Substitutions in an antibody Fv directed at ribosomal protein bS20

The target was the bacterial small ribosomal subunit protein bS20: MANTHSAEKQNRKSQKNRTRNAHVMSTLRSSVRKFREAAASGNKDRTKQELAFAVRQIAKAASKGVIHKGQAARRISRLTKAATGAPQVQAKT

The starting Fv, numbered sequentially along each chain (H: heavy, L: light, target residues unprefixed), was: VH: EVQLVQSGAEVKKPGASVKVSCKASGYTYTYNAMHWVRQAPGQGLEWIGGIILKEGFPIYRRKFQGRVTMTADTSTSTVYMELSSLRSEDTAVYYCARSIENALGYWGQGTLVTVSS VL: DVQVTQSPSSLSASVGDRVTITCRSSQSVNRSNYNNGLSWYLHKPGKAPQLLIYEVSNRASGVPDRFSGSGSGTDFTLTISSLQPEDFATYYCMQFYNKRFTFGQGTKVEIK

A model of the two together, with the target as the first chain:
Amino acid sequence: MANTHSAEKQNRKSQKNRTRNAHVMSTLRSSVRKFREAAASGNKDRTKQELAFAVRQIAKAASKGVIHKGQAARRISRLTKAATGAPQVQAKT
Amino acid sequence: EVQLVQSGAEVKKPGASVKVSCKASGYTYTYNAMHWVRQAPGQGLEWIGGIILKEGFPIYRRKFQGRVTMTADTSTSTVYMELSSLRSEDTAVYYCARSIENALGYWGQGTLVTVSS
Amino acid sequence: DVQVTQSPSSLSASVGDRVTITCRSSQSVNRSNYNNGLSWYLHKPGKAPQLLIYEVSNRASGVPDRFSGSGSGTDFTLTISSLQPEDFATYYCMQFYNKRFTFGQGTKVEIK
Repeated sequence: MANTHSAEKQNRKSQKNRTRNAHVMSTLRSSVRKFREAAASGNKDRTKQELAFAVRQIAKAASKGVIHKGQAARRISRLTKAATGAPQVQAKT
Repeated sequence: EVQLVQSGAEVKKPGASVKVSCKASGYTYTYNAMHWVRQAPGQGLEWIGGIILKEGFPIYRRKFQGRVTMTADTSTSTVYMELSSLRSEDTAVYYCARSIENALGYWGQGTLVTVSS
Repeated sequence: DVQVTQSPSSLSASVGDRVTITCRSSQSVNRSNYNNGLSWYLHKPGKAPQLLIYEVSNRASGVPDRFSGSGSGTDFTLTISSLQPEDFATYYCMQFYNKRFTFGQGTKVEIK
């Protein structure tokens, strides 16, 4: 059976990680909500600011391992793809 | 100059669905939302919902949840609103409008939808 | 849900009159919050609605100086300082709050 002191230490570390991850996800969800509020309102400059912040929070969550990198890339692509005026399909020669 | 051009008038029977289009010309940002507002005869203006362009995220008035679907086709700069299970009280002029500064600043010409039994 | 009530429901006026329309909302407008705003519209039969005032008091482009908006908290006013023939229409206030729009029931301004 594992050492009681070792199990307690591992429990405290796990709880600290869960709290940090919950905070990261809470910040991420708040940032997406604020982006959608600004976009719905038509506040162009504010929407641009909130989009930039939301993208940073998604990337941060992936960097911290809170969400998978593939998921983060997909979410960022969806948010920013529309913003960039995606490259026009190349005309044939 | 932003222009919003809507599809033509529709006549439907109760229980059917209608799909109204709104094509934007001039300039459309991905940060914009397109909204739908209707006016039934003798009634005021009523907001139905909106869609955040290119994200495709819809926001519906609770009254219409379950009967309305809003979609966007960014390749054609066109937004669609589909209303199902039509009733006679859905007879109205339907407008698309683009939000700006917490308001609806640009409006389509309106589409009359008539639901007759 | 936000409730928006206009007063009066209708009024009769003559060209040159000062007209005042009030709007009351169940949700306070906070000027520092971009997800919360109040605007005014003009609507004539057969035409699309027209934005007159946004963010309580800002005239939209091309809107004549005779139109002004004011108010704070839950109470707002549209004033037409000298009514013109083209101003006979129905007027709406509208609140944007939490991604959603809510219109007042409208005020019909008729010729006396």

All structures and outcomes were computed, and none was measured experimentally.

Introducing H:N32L in CDR-H1 gave much looser predicted binding. The asparagine had only grazed target A39, and the leucine variant could not be placed reliably, so the contacts did not explain the loss. The starting Fv remained the working design.

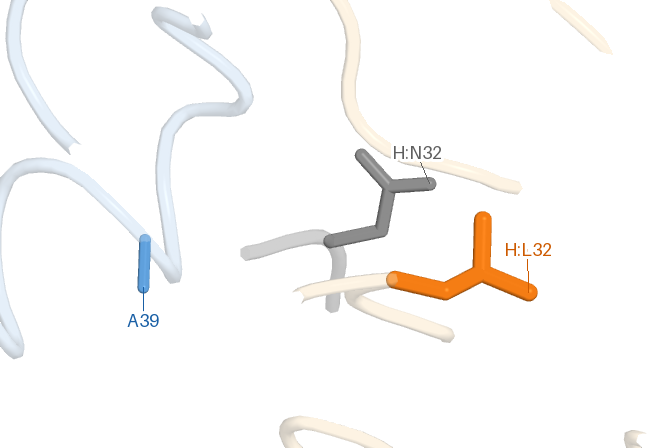
H:N32L overlaid on the earlier pose near A39, with the old side chain gray, the new one orange and target residues blue. Only one of the repeated predictions is pictured each time, with dashes for its possible hydrogen bonds; the text goes by what most predictions agree on, which may be fewer bonds.

When the binder carried H:K54L and H:S99T, its predicted affinity fell. H:K54 in CDR-H2 had rested on A82, while H:S99 in CDR-H3 had contacted S41 and hydrogen-bonded to the A40 backbone. The candidate gave no dependable pose and was dropped, with neither substitution singled out as the cause.

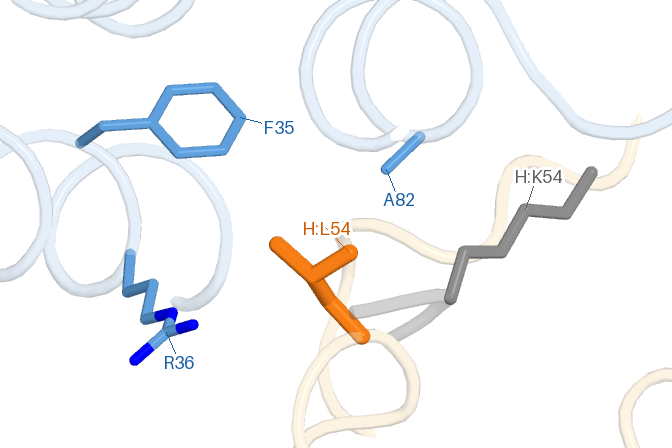
H:K54L with target F35, R36 and A82.

The H:T30I candidate was predicted to associate less readily than the working design. This CDR-H1 threonine had only brushed A82 and A83, and without a reliable model of the isoleucine, the reason stayed unclear.

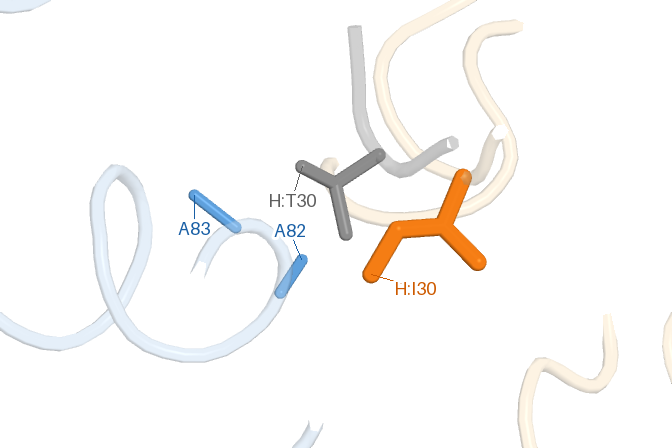
H:T30I overlaid on the earlier pose, beside target A82 and A83.

H:I59L, in CDR-H2, worsened modelled binding. The isoleucine had made marginal contact with A40, and the variant's placement was uncertain. Since the two side chains are isomers, shape may have mattered more than size.

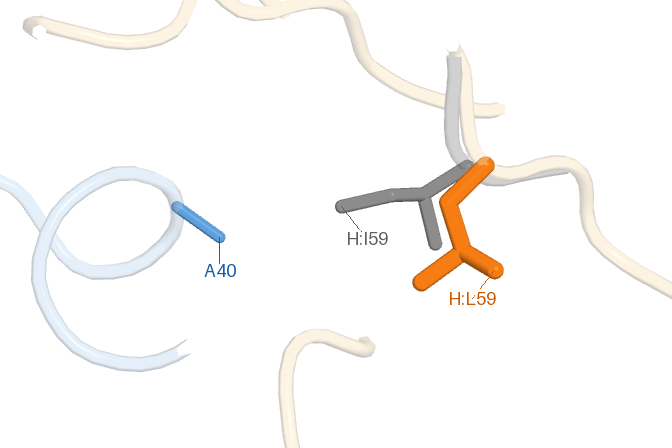
H:I59L overlaid on the earlier pose, beside target A40.

With H:F57L introduced, predicted binding was looser. The CDR-H2 phenylalanine had lain against R36 on a target helix. No trustworthy pose emerged, but an aromatic ring offers arginine a flat face that leucine lacks, which may account for the loss.

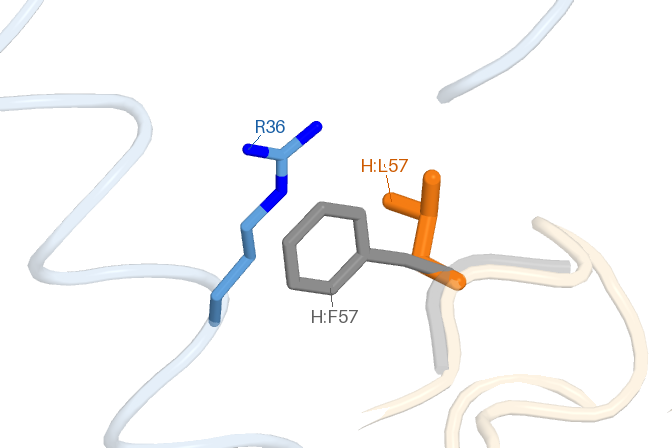
H:F57L overlaid on the earlier pose, beside target R36.

In a binder carrying H:A33W, computed affinity fell sharply. The CDR-H1 alanine had fitted against A40, where a bulky indole probably could not be accommodated, although the variant had no well-defined pose to confirm this. The working design was still the starting Fv.

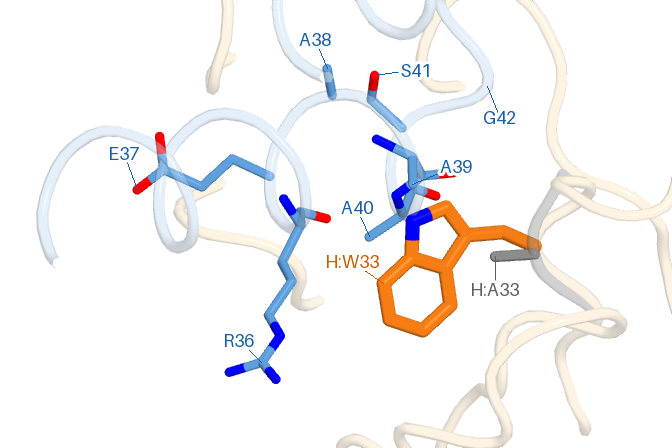
H:A33W overlaid on the earlier pose, with target R36 through G42.

The H:I100V candidate was predicted to associate more readily than the working design, and replaced it. Like isoleucine, valine at this CDR-H3 position only skimmed S41 and G42. The gains lay elsewhere: H:I52 now packed against F35, and H:E55 formed a salt bridge with R75. The smaller side chain may have let the neighbouring loops settle differently on the target.

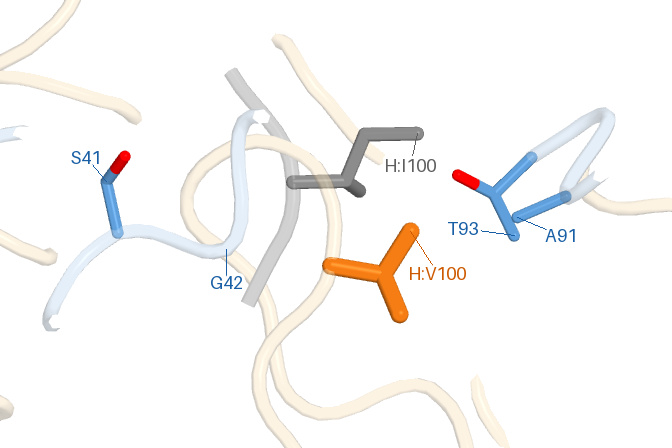
H:I100V with target S41, G42, A91 and T93.

H:N32L, now tested on the design containing H:V100, greatly worsened predicted binding and was not kept. The asparagine had lightly touched A39 and G42. The variant's position was again unresolved, leaving no structural explanation.

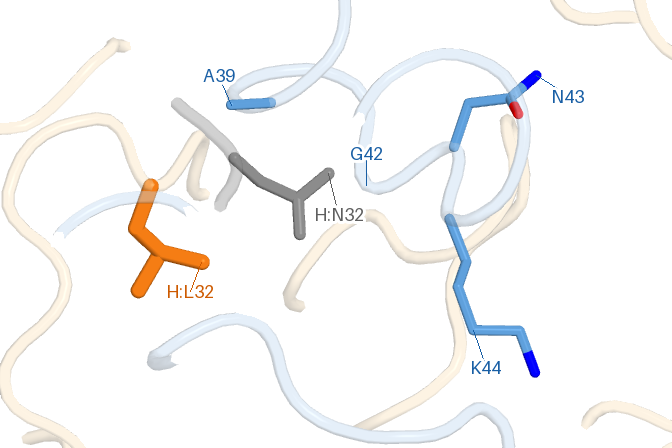
H:N32L with target A39, G42, N43 and K44.

Introducing H:F57L together with L:N35V gave far looser modelled binding. H:F57 had contacted R36, and L:N35 in CDR-L1 had contacted the adjacent E37. The pair may have removed support along that helix, but no reliable pose was obtained and the light-chain substitution was never tested alone.

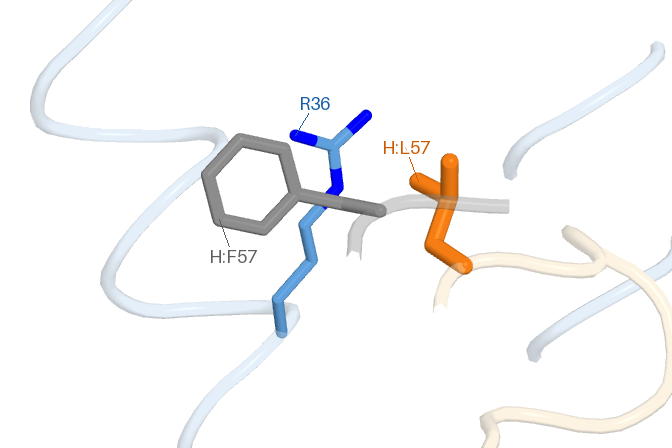
H:F57L with target R36.

When the binder carried H:T28V, its predicted affinity dropped steeply. Valine replaced a hydroxyl with a methyl group at a CDR-H1 position that had no persistent target contact. The variant could not be positioned with confidence, and the contacts did not account for the result.

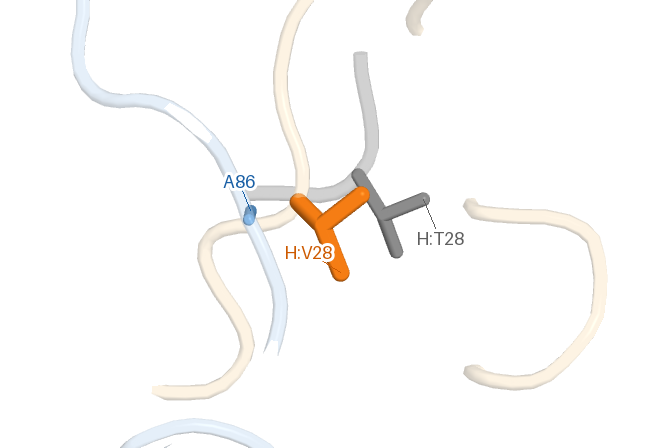
H:T28V overlaid on the earlier pose, with target A86.

The H:F57N candidate was predicted to associate far less readily than the working design and had no settled pose. Both an aliphatic and a small polar replacement had now fared poorly, supporting the inference that R36 was better served by an aromatic partner.

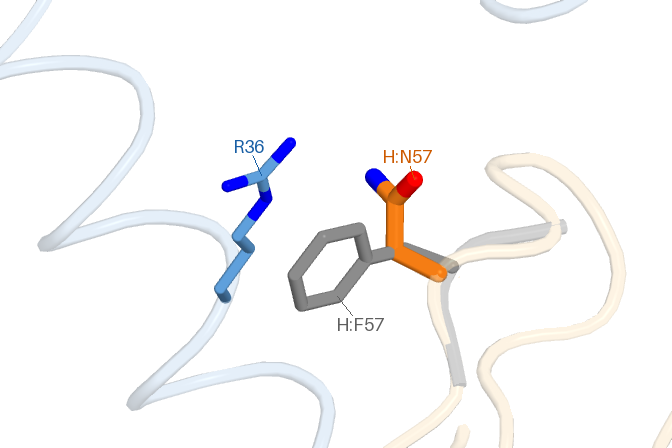
H:F57N overlaid on the earlier pose, beside target R36.

L:K99H, in CDR-L3, greatly worsened computed binding. The lysine had stretched across R36, E37 and A40. Histidine is shorter and mostly neutral, so it may have lacked both the reach and the charge to complement E37, though its placement was uncertain. H:I100V remained the only retained substitution.

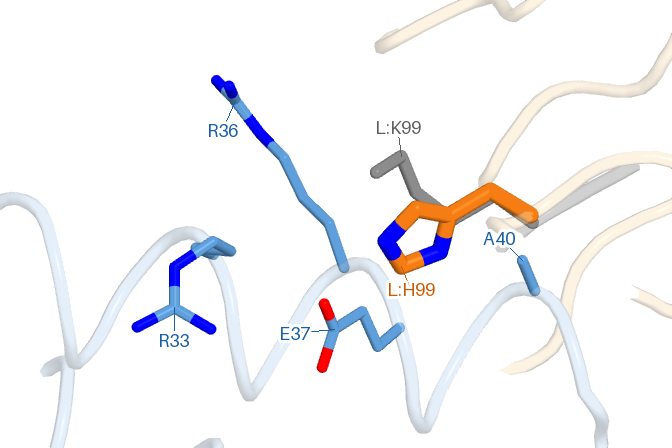
L:K99H overlaid on the earlier pose, with target R33, R36, E37 and A40.

Introducing H:E55D and L:Y54Q gave tighter predicted binding, and both entered the working design. In CDR-H2, the glutamate had formed salt bridges with R36 and R75. The shorter aspartate kept the R36 bridge, lost the other and packed against F35. The pose shifted, bringing H:I52 onto A40 and H:K54 onto F35 and L51. The light-chain framework position made no lasting target contact as either tyrosine or glutamine. Added nonpolar packing by CDR-H2 was a plausible source of the gain, but neither substitution could be credited separately.

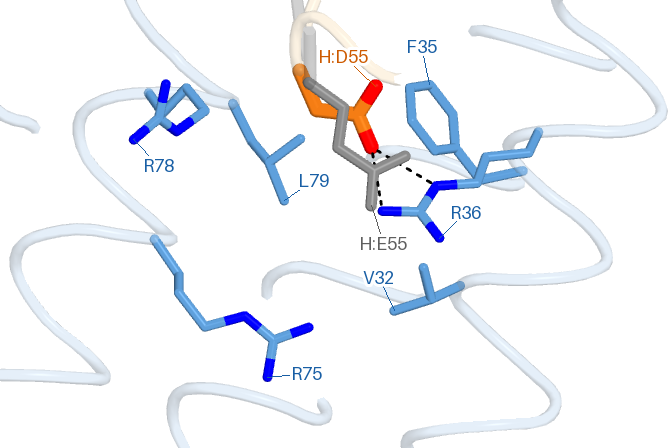
H:E55D with target F35, R36, R75, R78 and L79.

In a binder carrying H:K54Y and L:F96A, predicted affinity fell sharply. H:K54 had contacted F35, L51 and L79 and hydrogen-bonded to the K81 backbone. In a shifted pose, the tyrosine lay against F35, R78, L79 and A82 and bonded to the L79 backbone. In CDR-L3, alanine lost the packing of L:F96 on A40 and S41. Although H:S99 gained contact with S41, H:A33 lost its backbone hydrogen bond with A39 and H:I52 left F35. These losses may have outweighed the new contacts, and the pair was dropped.

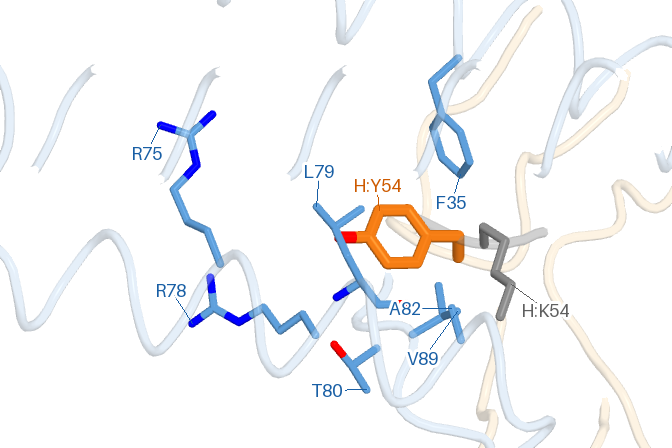
H:K54Y with target F35, R78, L79 and A82.

The candidate combining H:A33I and H:K54E was predicted to associate far less readily than the working design. The H:A33 backbone had bonded to that of A39, a close approach that a branched side chain might obstruct. Glutamate reversed the charge of H:K54, which had lain against F35, L51 and L79. With no dependable pose, either change could have been responsible.

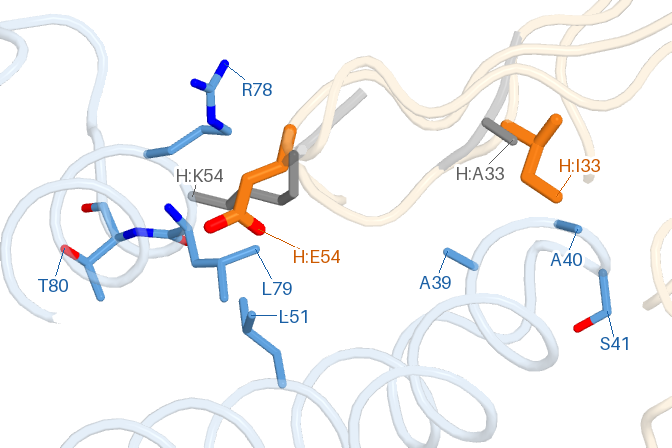
H:K54E and H:A33I overlaid on the earlier pose, with target A39, A40, L51 and L79.

H:A33Y with H:K54A worsened modelled binding and was not retained. The tyrosine packed against A39 and A40 but lacked the backbone hydrogen bond with A39, while H:A54 gave up the lysine's contacts and only grazed R78 and L79. H:Y31 gained F35, but H:I52 lost A39 and A40, and H:S99 lost its hydrogen bond to the G42 backbone. This was consistent with bulk in place of H:A33 holding the end of the target helix away from the binder.

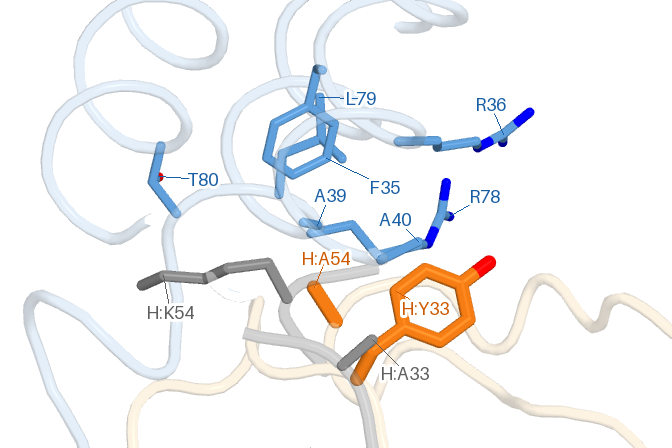
H:K54A and H:A33Y with target F35, A39, A40, R78 and L79.

Introducing H:N32L with H:K54A gave tighter predicted binding, and both were retained. Where the asparagine had only brushed A39 and G42, leucine packed against loop residue G42 and against K44 and T47 on the following helix. H:A54 lost the lysine's contacts with L51, L79 and K81, but kept F35 and hydrogen-bonded through its backbone to R78. H:T30 gained a hydrogen bond to the A82 backbone, and H:Y31 gained one to the K44 backbone along with packing on A82. Because H:N32L alone had twice been strongly unfavorable, its effect appeared to depend on context. The smaller H:A54, the earlier shift in pose, or both may have allowed CDR-H1 to seat the leucine.

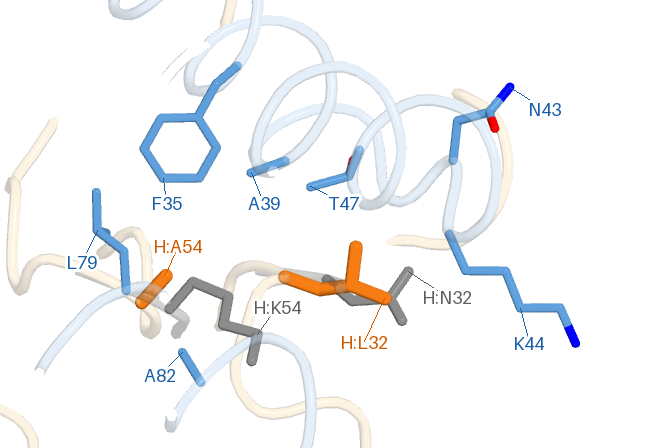
H:K54A and H:N32L with target F35, A39, K44, T47 and A82.

This candidate was the best of the series, with far stronger predicted binding than the start and a confidently modelled interface. It carried H:N32L, H:K54A, H:E55D, H:I100V and L:Y54Q: VH: EVQLVQSGAEVKKPGASVKVSCKASGYTYTYLAMHWVRQAPGQGLEWIGGIILADGFPIYRRKFQGRVTMTADTSTSTVYMELSSLRSEDTAVYYCARSVENALGYWGQGTLVTVSS VL: DVQVTQSPSSLSASVGDRVTITCRSSQSVNRSNYNNGLSWYLHKPGKAPQLLIQEVSNRASGVPDRFSGSGSGTDFTLTISSLQPEDFATYYCMQFYNKRFTFGQGTKVEIK

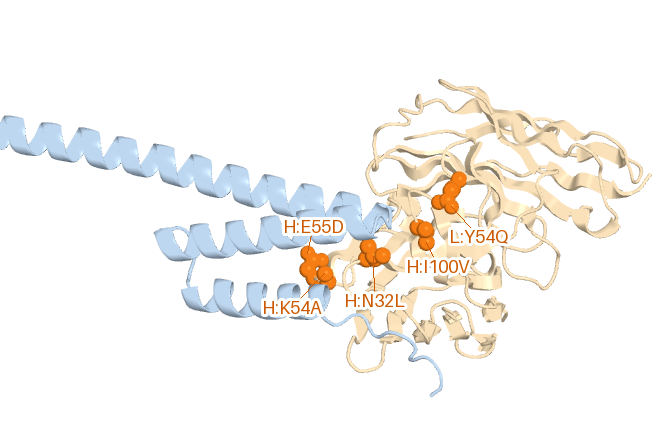
The final complex, with the target pale blue, the binder pale orange and side chains that differ from the start as orange spheres.

Overall, the predictions favored a binder that closely enclosed the helix end and loop from A39 to G42. H:H35, H:S99, H:E101 and H:N102 supplied hydrogen bonds to the target backbone there, while the small H:A33 and aromatic L:F96 packed against A40. Along the same helix, the preferred design placed hydrophobic H:I52 against F35, acidic H:D55 and aromatic H:F57 against R36, and L:Y34, L:N35 and the long, basic L:K99 against E37. H:Y31 spanned the helical surfaces at K44 to L51 and at A82 and A83.

Leucine at H:32 was favored only alongside H:A54 and the previously retained substitutions, and valine was preferred to isoleucine at H:100. The predictions disfavored every candidate that enlarged H:A33, removed the ring of H:F57 or L:F96, or replaced L:K99, although several of these changes were tested only in pairs. They also argued against treating H:T28, H:T30 and H:I59 as free to vary merely because they had made little or no target contact.